Side-chain swaps in an antibody Fv against the HrpB C-terminal domain

The target was a bacterial ATP-dependent RNA helicase HrpB C-terminal domain-containing protein: MCEVLWGMLSYGQQQEVRSIAPSHITVPAGSEIRLEYRLGTEAPVLRVRLQECFGLADTPAVDRGRRPVLMELLSPGFKPVQLTSDLRSFWSGTYFEVRKELRRRYPKHSWPENPLEAEAVRGVQKRR

The starting Fv, with each chain numbered sequentially: VH: QVQLVQSGAEVKKPGSSVKVSCKASGYTSILDIINWVRQAPGQGLEWMGWIIPGNSSTYYNPKFKGRVTITADKSTSTAYMELSSLRSEDTAVYYCARGDLEYSGLYWGQGTTVTVSS VL: DIVMTQSPDSLAVSLGERATINCRSSQSLVASDGTNLLEWYQQKPGQPPKLLIYKASNRASGVPDRFSGSGSGTDFTLTISSLQAEDVAVYYCFHSITPIPTFGGGTKVEIK

This is the structural model for those sequences.
């Protein structure tokens, strides 16, 4: 939004615009991730590492919850693992297939059998 | 070590479609990513999209909106890129390129020349 | 999209001399853990591109020591410390920090 036009909005009007099109989403690991809005697309993209999303049951949404974001789930090395707007379906299905490979490739990271009850992390698991 | 082998050169008329194949030989992972990149004669590299064959996730460069379709056949370890409504400016070398969870960067196939002429 | 601007467009360097190629991005290429998601590719005539440098400064396997990458954030440099005849190629920078990755326009390196 043009800086001049933004300054003409009331505080309440500015808050309404932010609730429709937020600039960031905070994920369970605590990271504030920038949403990628693109001309000609309906949903912004949330590009985030999979382990930062443990505990997140449903796809985050914009437009007051009416428009799910497109999630680009990443490996610890920032490589795409899955593109989805249905995170719940991912956790119940595809996650288990990718988990096998992630455990092999990133053995120092935690890849829980129940990701919805796991602690979201930014780094390797700390245990032995 | 995985090698990428692409299908042979194509000559096409404007308005038609082309489908280029990219076969991975050797070990592949459910999480391997196949990118498609093209290069017009004397020009730079242009990213078209990717697929994760293991879960069929795809993402496209909006520049090609509606004209590019990327698919994969896991049983043959082959990815495909189809470009429709061809124009002369689509004349290029088309590359597939493999990304991997642990490897940074892209490892490229030999390229497929597509010539669009009337 | 993130614009990747390379300079110069072409470069002529005497054998054994230093070649320096610059890449500037319109936005930061730093990931949430501090990693610079910037790569350098070498493309010789009639060949596909070949990875030289990943994560801004790491040489890919089999890449000679004369190739080095440096920089962070939005400004990156590829240096060839002592140019060899086999280094004649076009060099591209590449980012993967956003969902749509992009290449720089390329820098052609020739023997002077």

All structures and binding outcomes described here were predicted by computation, and none was measured in an assay.

Mutant 1. Heavy N55A removed a CDR-H2 amide that hydrogen-bonded to target Q82 and the backbone of target V81. The predicted effect was a far looser hold. The mutant could not be placed reliably on the target, perhaps because alanine could not supply those anchoring bonds. The starting design remained the incumbent, the best so far and the basis for the next mutant.

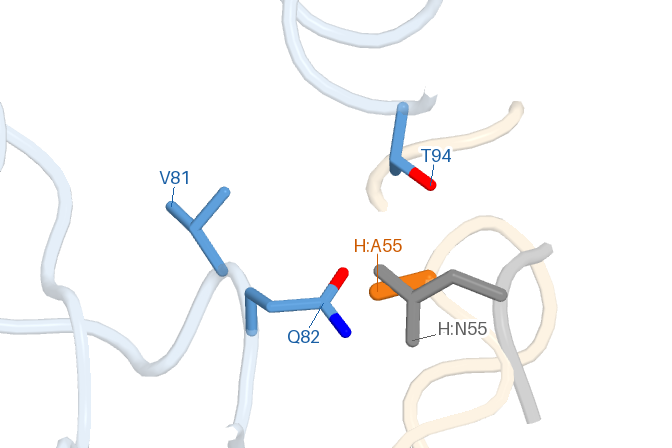
Heavy N55A laid onto the earlier pose, with the old side chain gray, the new one orange, and target V81, Q82 and T94 blue. Only one of the repeated predictions is pictured each time, with dashes for its possible hydrogen bonds; the text goes by what most predictions agree on, which may be fewer bonds.

Mutant 2. Heavy L101W enlarged a CDR-H3 residue whose backbone hydrogen-bonded to target Y106. Put simply, the swap was predicted to make the binder stick far more tightly. The tryptophan lay against target R105, and heavy S29 gained a hydrogen bond to that arginine. In this setting, a broad ring against the arginine apparently outweighed the loss of the Y106 bond and of heavy E102's salt bridge to R105. This mutant became the incumbent.

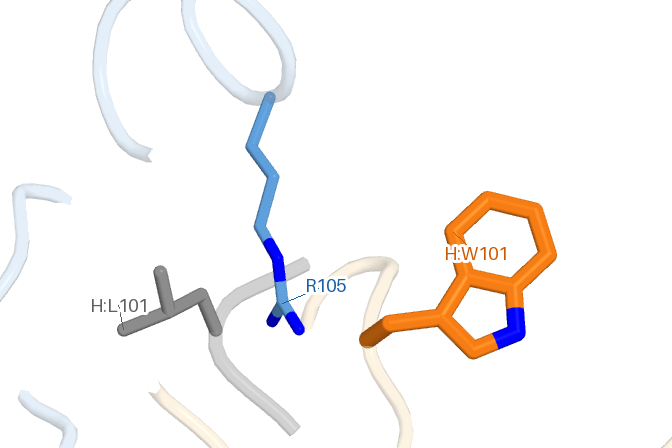
Heavy L101W beside target R105, with the old binder laid onto the new pose.

Mutant 3. Heavy G105N changed a CDR-H3 glycine that grazed target K79, and light E39L replaced a CDR-L1 glutamate salt-bridged to the same lysine. The pair yielded a binder expected to grip far less firmly than the incumbent, and was dropped. No dependable pose emerged. Depriving the lysine of its counter-charge was a plausible cause, although the glycine swap could also have contributed.

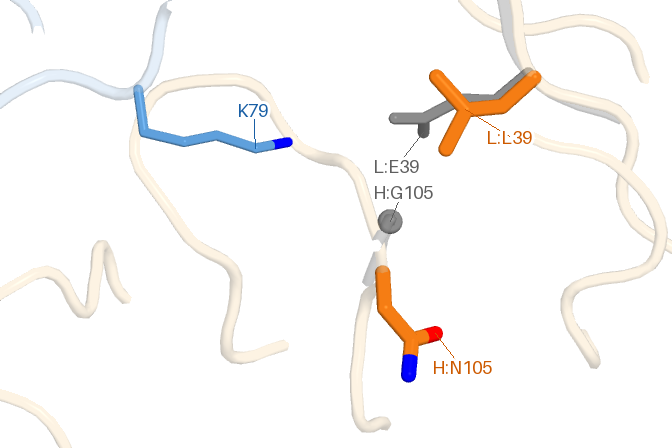
Light E39L and heavy G105N laid onto the earlier pose near target K79.

Mutant 4. Heavy N55L replaced the asparagine that bonded to the target's V81 backbone and rested against its Q82, while heavy Y103G removed a CDR-H3 ring with no lasting target contact. Predicted affinity fell far below the incumbent's, and neither swap was kept. The binding geometry was uncertain. Leucine is close to asparagine in size but has no polar group, which again suggested a need for the amide, though the new glycine might also have loosened CDR-H3.

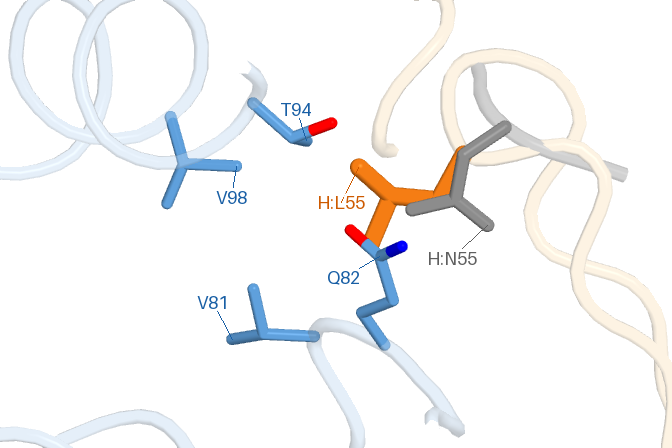
Heavy N55L laid onto the earlier pose near target V81, Q82, T94 and V98.

Mutant 5. Light S96D and P99S altered CDR-L3, where S96 made a backbone hydrogen bond to target R47 and P99 sat against target E36, V45 and R47. In summary, the pair was a predicted improvement, and both swaps were carried forward. Light D96 kept the backbone bond and added a salt bridge to target K79, while light S99 hydrogen-bonded to target E36 and R38. Polar partners seemed to suit this charged patch, but neither swap could be credited alone.

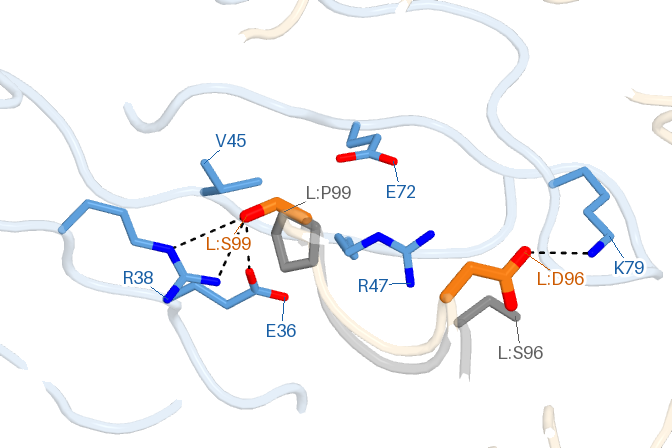
Light S96D and P99S among target E36, R38, V45, R47 and K79.

Mutant 6. Heavy Y59R replaced a CDR-H2 ring lying on target V45, L70 and L83, and light D33R reversed the charge of a CDR-L1 residue touching target F78. Following these swaps, the modelled complex showed severely impaired binding, and the incumbent stood. Heavy R59 sat close to target R38, and light R33 against target R49. Repulsion at either site, along with the lost hydrophobic packing, probably explained the decline.

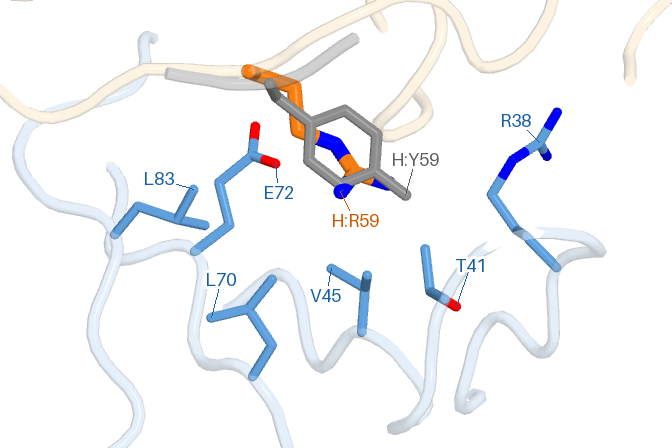
Heavy Y59R with target R38, V45, L70 and L83.

Mutant 7. Heavy T28D changed a CDR-H1 residue without a steady partner, and light S32T a CDR-L1 residue that only brushed target R49, E52 and F78. The computed hold was neither appreciably tighter nor looser. Heavy D28 remained unengaged, while light T32 hydrogen-bonded to target E52 and heavy S29 to target R105. Such bonds may have done little more than replace bonds to water. The incumbent was kept.

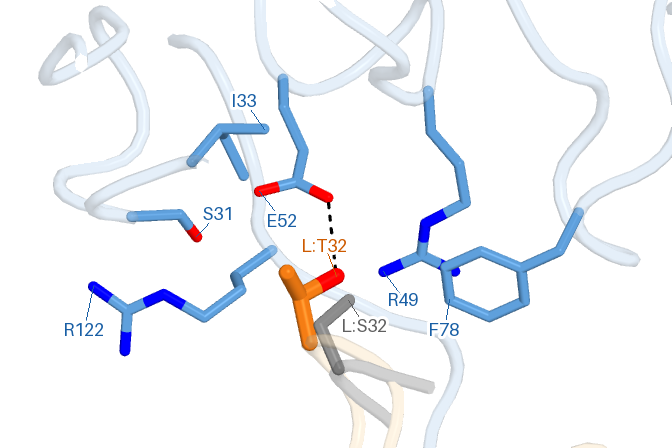
Light S32T with target R49, E52 and F78.

Mutant 8. Heavy W101L removed the ring resting on target R105, and light D96T removed a carboxylate paired with target K79. Put simply, the binder was predicted to stick about as before, so the incumbent stayed. The leucine touched target S75 and Y106 and recovered its backbone bond to Y106, while the threonine kept the backbone bond to target R47. Heavy D100 gained a salt bridge to target R105, which may have compensated. The contacts did not fully explain why tryptophan, so valuable earlier, now appeared dispensable.

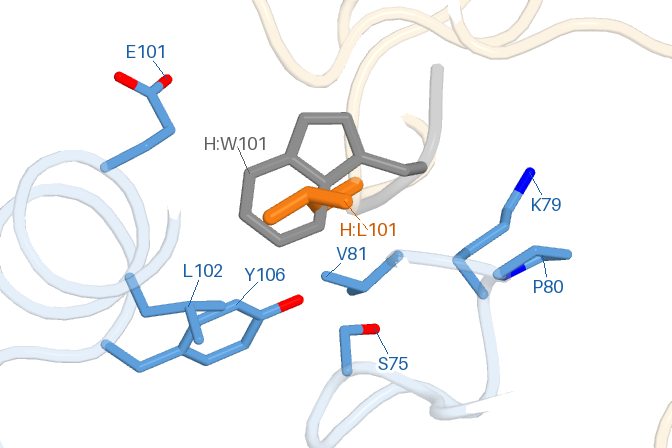
Heavy W101L with target S75, L102 and Y106.

Mutant 9. Light A31F and D33V put more hydrophobic side chains at two CDR-L1 positions that both leaned on target F78. They yielded a binder predicted to grip far less firmly than the incumbent, and were discarded. With no trustworthy pose, the cause remained open. The new phenylalanine may have crowded target F78, or the branched valine may have distorted the loop.

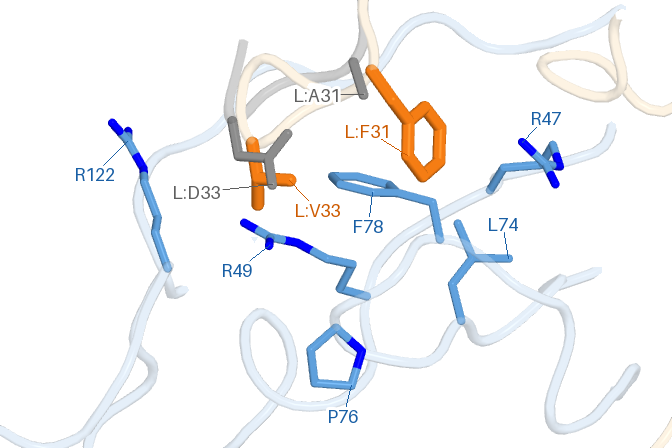
Light A31F and D33V laid onto the earlier pose near target R47, R49 and F78.

Mutant 10. Heavy N55I replaced the amide bonded to target V81 and Q82, and light D96T replaced the aspartate bridging to target K79. Computed affinity was greatly diminished against the incumbent, which remained. The isoleucine touched target Q82 and T94 without hydrogen bonding, nearby heavy S57 and Y59 lost packing, and light T96 kept only its backbone bond. Because D96T had been tolerated in mutant 8, albeit alongside another swap, suspicion fell mainly on the missing asparagine.

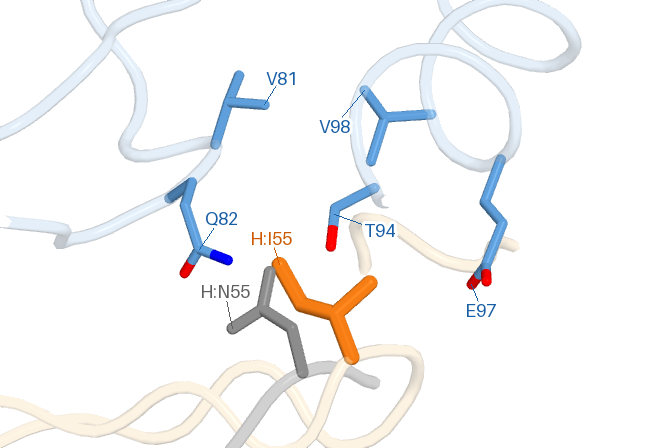
Heavy N55I with target V81, Q82 and T94.

Mutant 11. Heavy I52T shrank a CDR-H2 residue seated on target P80 and V81, and light I100F enlarged a CDR-L3 residue against target R38. The predicted result was a setback, and neither swap was adopted. The phenylalanine still met R38, but the threonine touched target Q82 instead, and heavy N55 moved its bond from the target's V81 backbone to that of L83. The isoleucine had probably helped hold CDR-H2 in register.

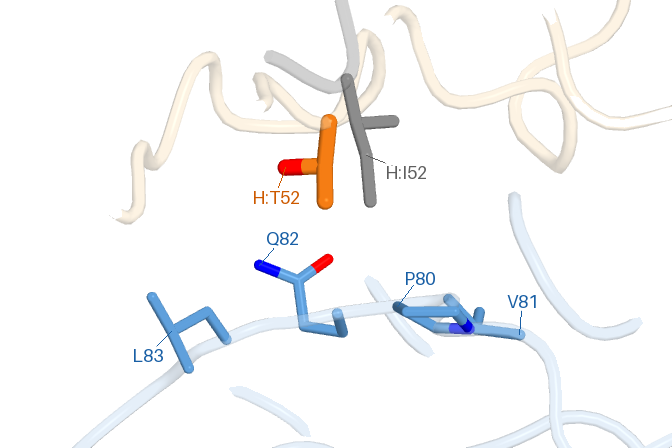
Heavy I52T with target P80, V81, Q82 and L83.

Mutant 12. Heavy W50R replaced a CDR-H2 ring covering target P80, and light S32G trimmed a residue in glancing contact with target R49, E52 and F78. Following the swaps, the complex showed impaired binding in the prediction, and the incumbent was retained. The arginine formed a salt bridge with target E72 but also approached target R47, while the glycine merely skimmed F78. Heavy N55 lost its bond to target V81, and light D96 its bridge to target K79. The new ion pair seemingly could not repay the repulsion and lost contacts.

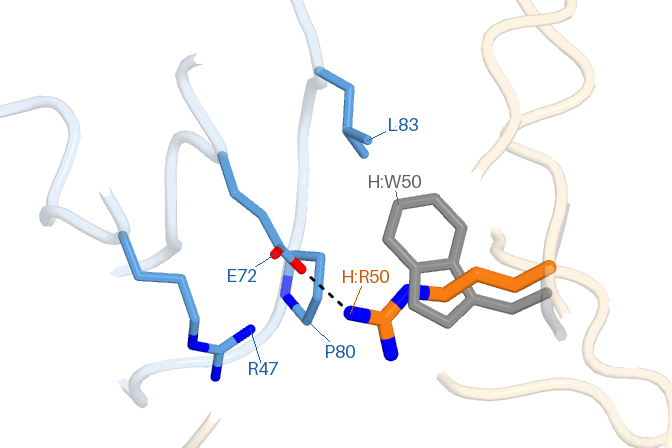
Heavy W50R with target R47, E72 and P80.

Mutant 13. Heavy I52W and S57F brought rings into CDR-H2, where I52 lay on target P80 and V81, and S57 touched target L83 and bonded to its backbone. The modelled effect was a looser hold, and the pair was set aside. Heavy W52 met target V81 and Q82, and heavy F57 met target L70, L83 and T84, but the bonds to the V81 and L83 backbones disappeared. Added bulk appeared a poor substitute for those hydrogen bonds.

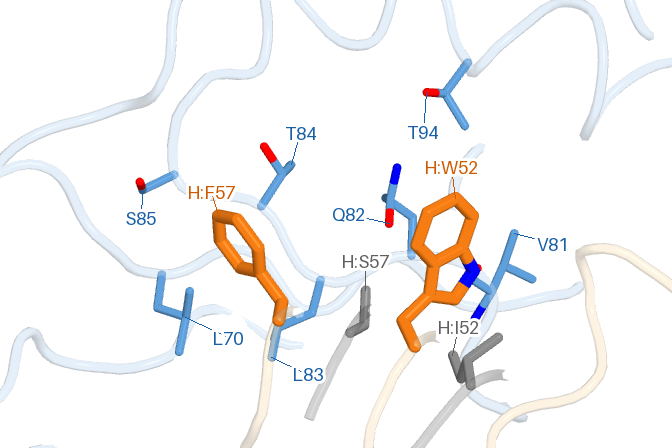
Heavy I52W and S57F with target L70, V81, Q82, L83 and T84.

Mutant 14. Heavy W101D exchanged the ring on target R105 for a carboxylate, and heavy G105M lengthened a CDR-H3 residue then lacking steady contact. Put simply, the binder was predicted to stick more tightly, and it became the incumbent. Heavy D101 formed a salt bridge with target R105 and hydrogen bonds with target S75 and Y106, and heavy D100 also bridged to R105. The methionine found no steady partner. Charge pairing was therefore the likelier explanation, though an indirect effect of methionine could not be excluded.

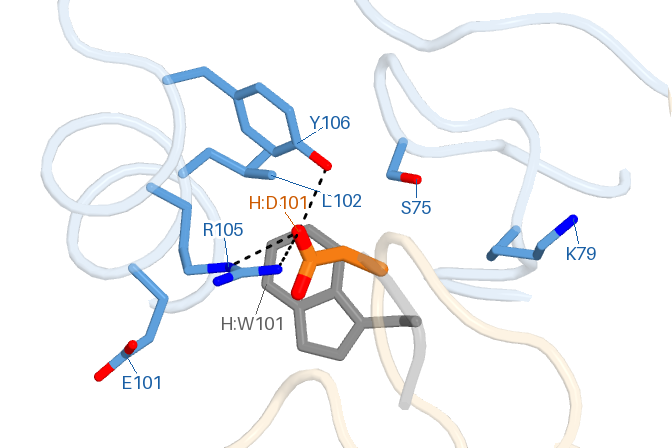
Heavy W101D with target S75, R105 and Y106.

Mutant 15. Light A31G and T98S each removed a methyl group, from a CDR-L1 residue on target F78 and a CDR-L3 residue on target E36, respectively. They yielded a binder expected to grip about as firmly as the incumbent, and were not carried forward. Both contacts became faint, while light S99 gained packing against target V45. Either the methyl groups had contributed little or the new contact offset their loss.

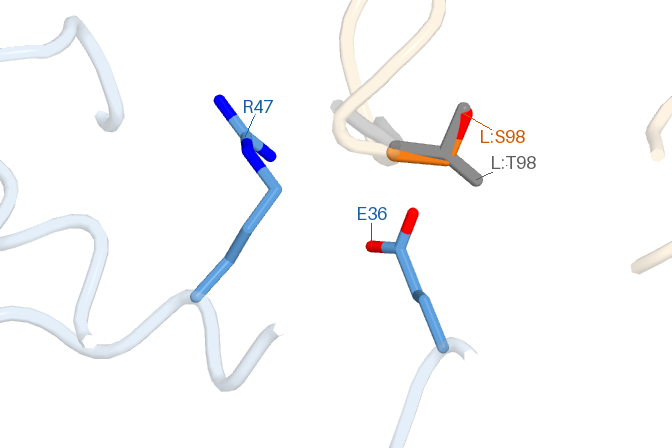
Light T98S with target E36 and R47.

Mutant 16. Heavy I33F changed a CDR-H1 residue on target P80, and light D33W replaced an aspartate that touched target F78 and was salt-bridged to target R49. Predicted affinity was essentially retained, and the incumbent stayed. The phenylalanine still covered P80. The tryptophan gave up the salt bridge but hydrogen-bonded to target S31 and lay against target R122, while light T35 met target F78. Gains and losses appeared to balance.

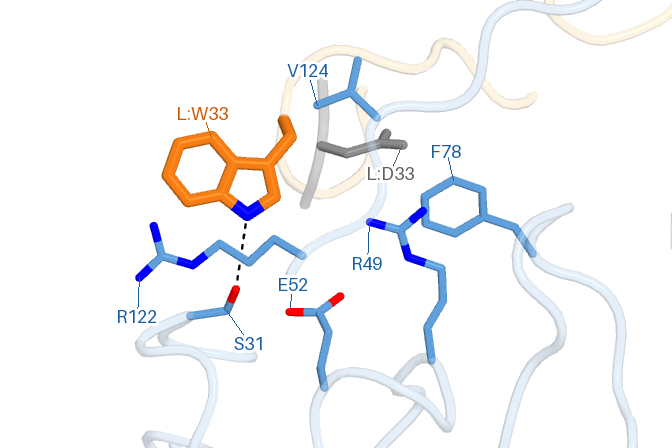
Light D33W with target S31, R49, F78 and R122.

Mutant 17. Heavy D101R reversed the charge of the residue engaging target S75, R105 and Y106, and light I100P replaced a side chain resting on target R38. In summary, this was a large predicted setback, and neither swap was kept. The arginine touched target R105 and bonded to its backbone, but the aspartate's network was gone. The proline made no steady contact, and light S99 lost a hydrogen bond to target E36. Either the lost charge pairing or a disturbed CDR-L3 could have been responsible.

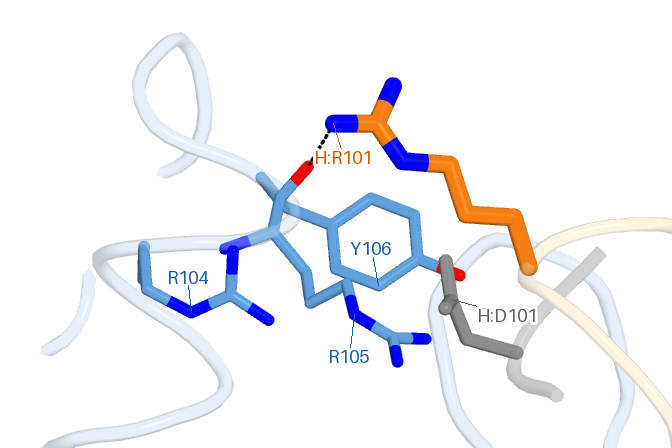
Heavy D101R with target R104, R105 and Y106, the old binder laid onto the new pose.

The best design overall was mutant 14, which differed from the start by heavy L101D and G105M and light S96D and P99S. It was predicted to bind far better than the starting Fv, through a confidently modelled interface.

Its sequence was: VH: QVQLVQSGAEVKKPGSSVKVSCKASGYTSILDIINWVRQAPGQGLEWMGWIIPGNSSTYYNPKFKGRVTITADKSTSTAYMELSSLRSEDTAVYYCARGDDEYSMLYWGQGTTVTVSS VL: DIVMTQSPDSLAVSLGERATINCRSSQSLVASDGTNLLEWYQQKPGQPPKLLIYKASNRASGVPDRFSGSGSGTDFTLTISSLQAEDVAVYYCFHDITSIPTFGGGTKVEIK

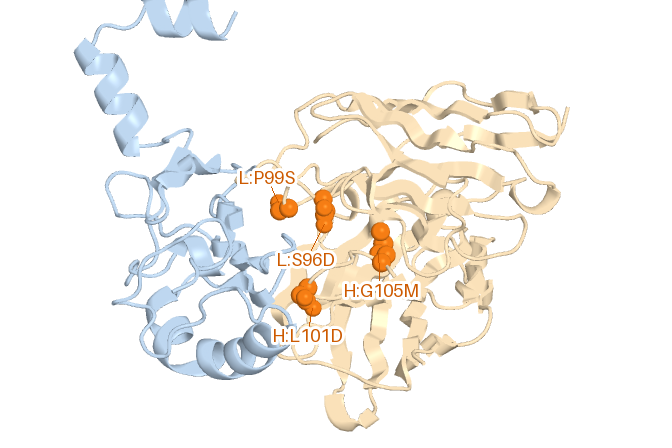
The final complex, with the target pale blue, the binder pale orange, and side chains differing from the start as orange spheres.

The predictions favored a close fit between CDR-H2 and the target's P80 to L83 segment: asparagine at heavy 55 and serine at heavy 57 to bond with the backbone, surrounded by hydrophobic packing from heavy W50, I52 and Y59. Every mutant that replaced heavy N55 or lost its bond to target V81 fared worse, although only N55, of these positions, was tested alone.

Elsewhere they favored acidic partners for the target's basic residues: aspartates at heavy 100 and 101 for target R105, and light E39 and D96 for target K79, together with a small polar residue at light 99 for target E36 and R38. Heavy 101 also accommodated tryptophan or leucine. Paired swaps suggested latitude for threonine at light 96, smaller residues at light 31 and 98, and aromatic rings at heavy 33 and light 33.

The predictions disfavored nonpolar residues at heavy 55, added bulk at heavy 52 and 57 together, and the combination of light A31F and D33V. Every mutant that introduced arginine, whether at heavy 50, 59 or 101 or at light 33, placed it near a target arginine and was predicted to bind more weakly.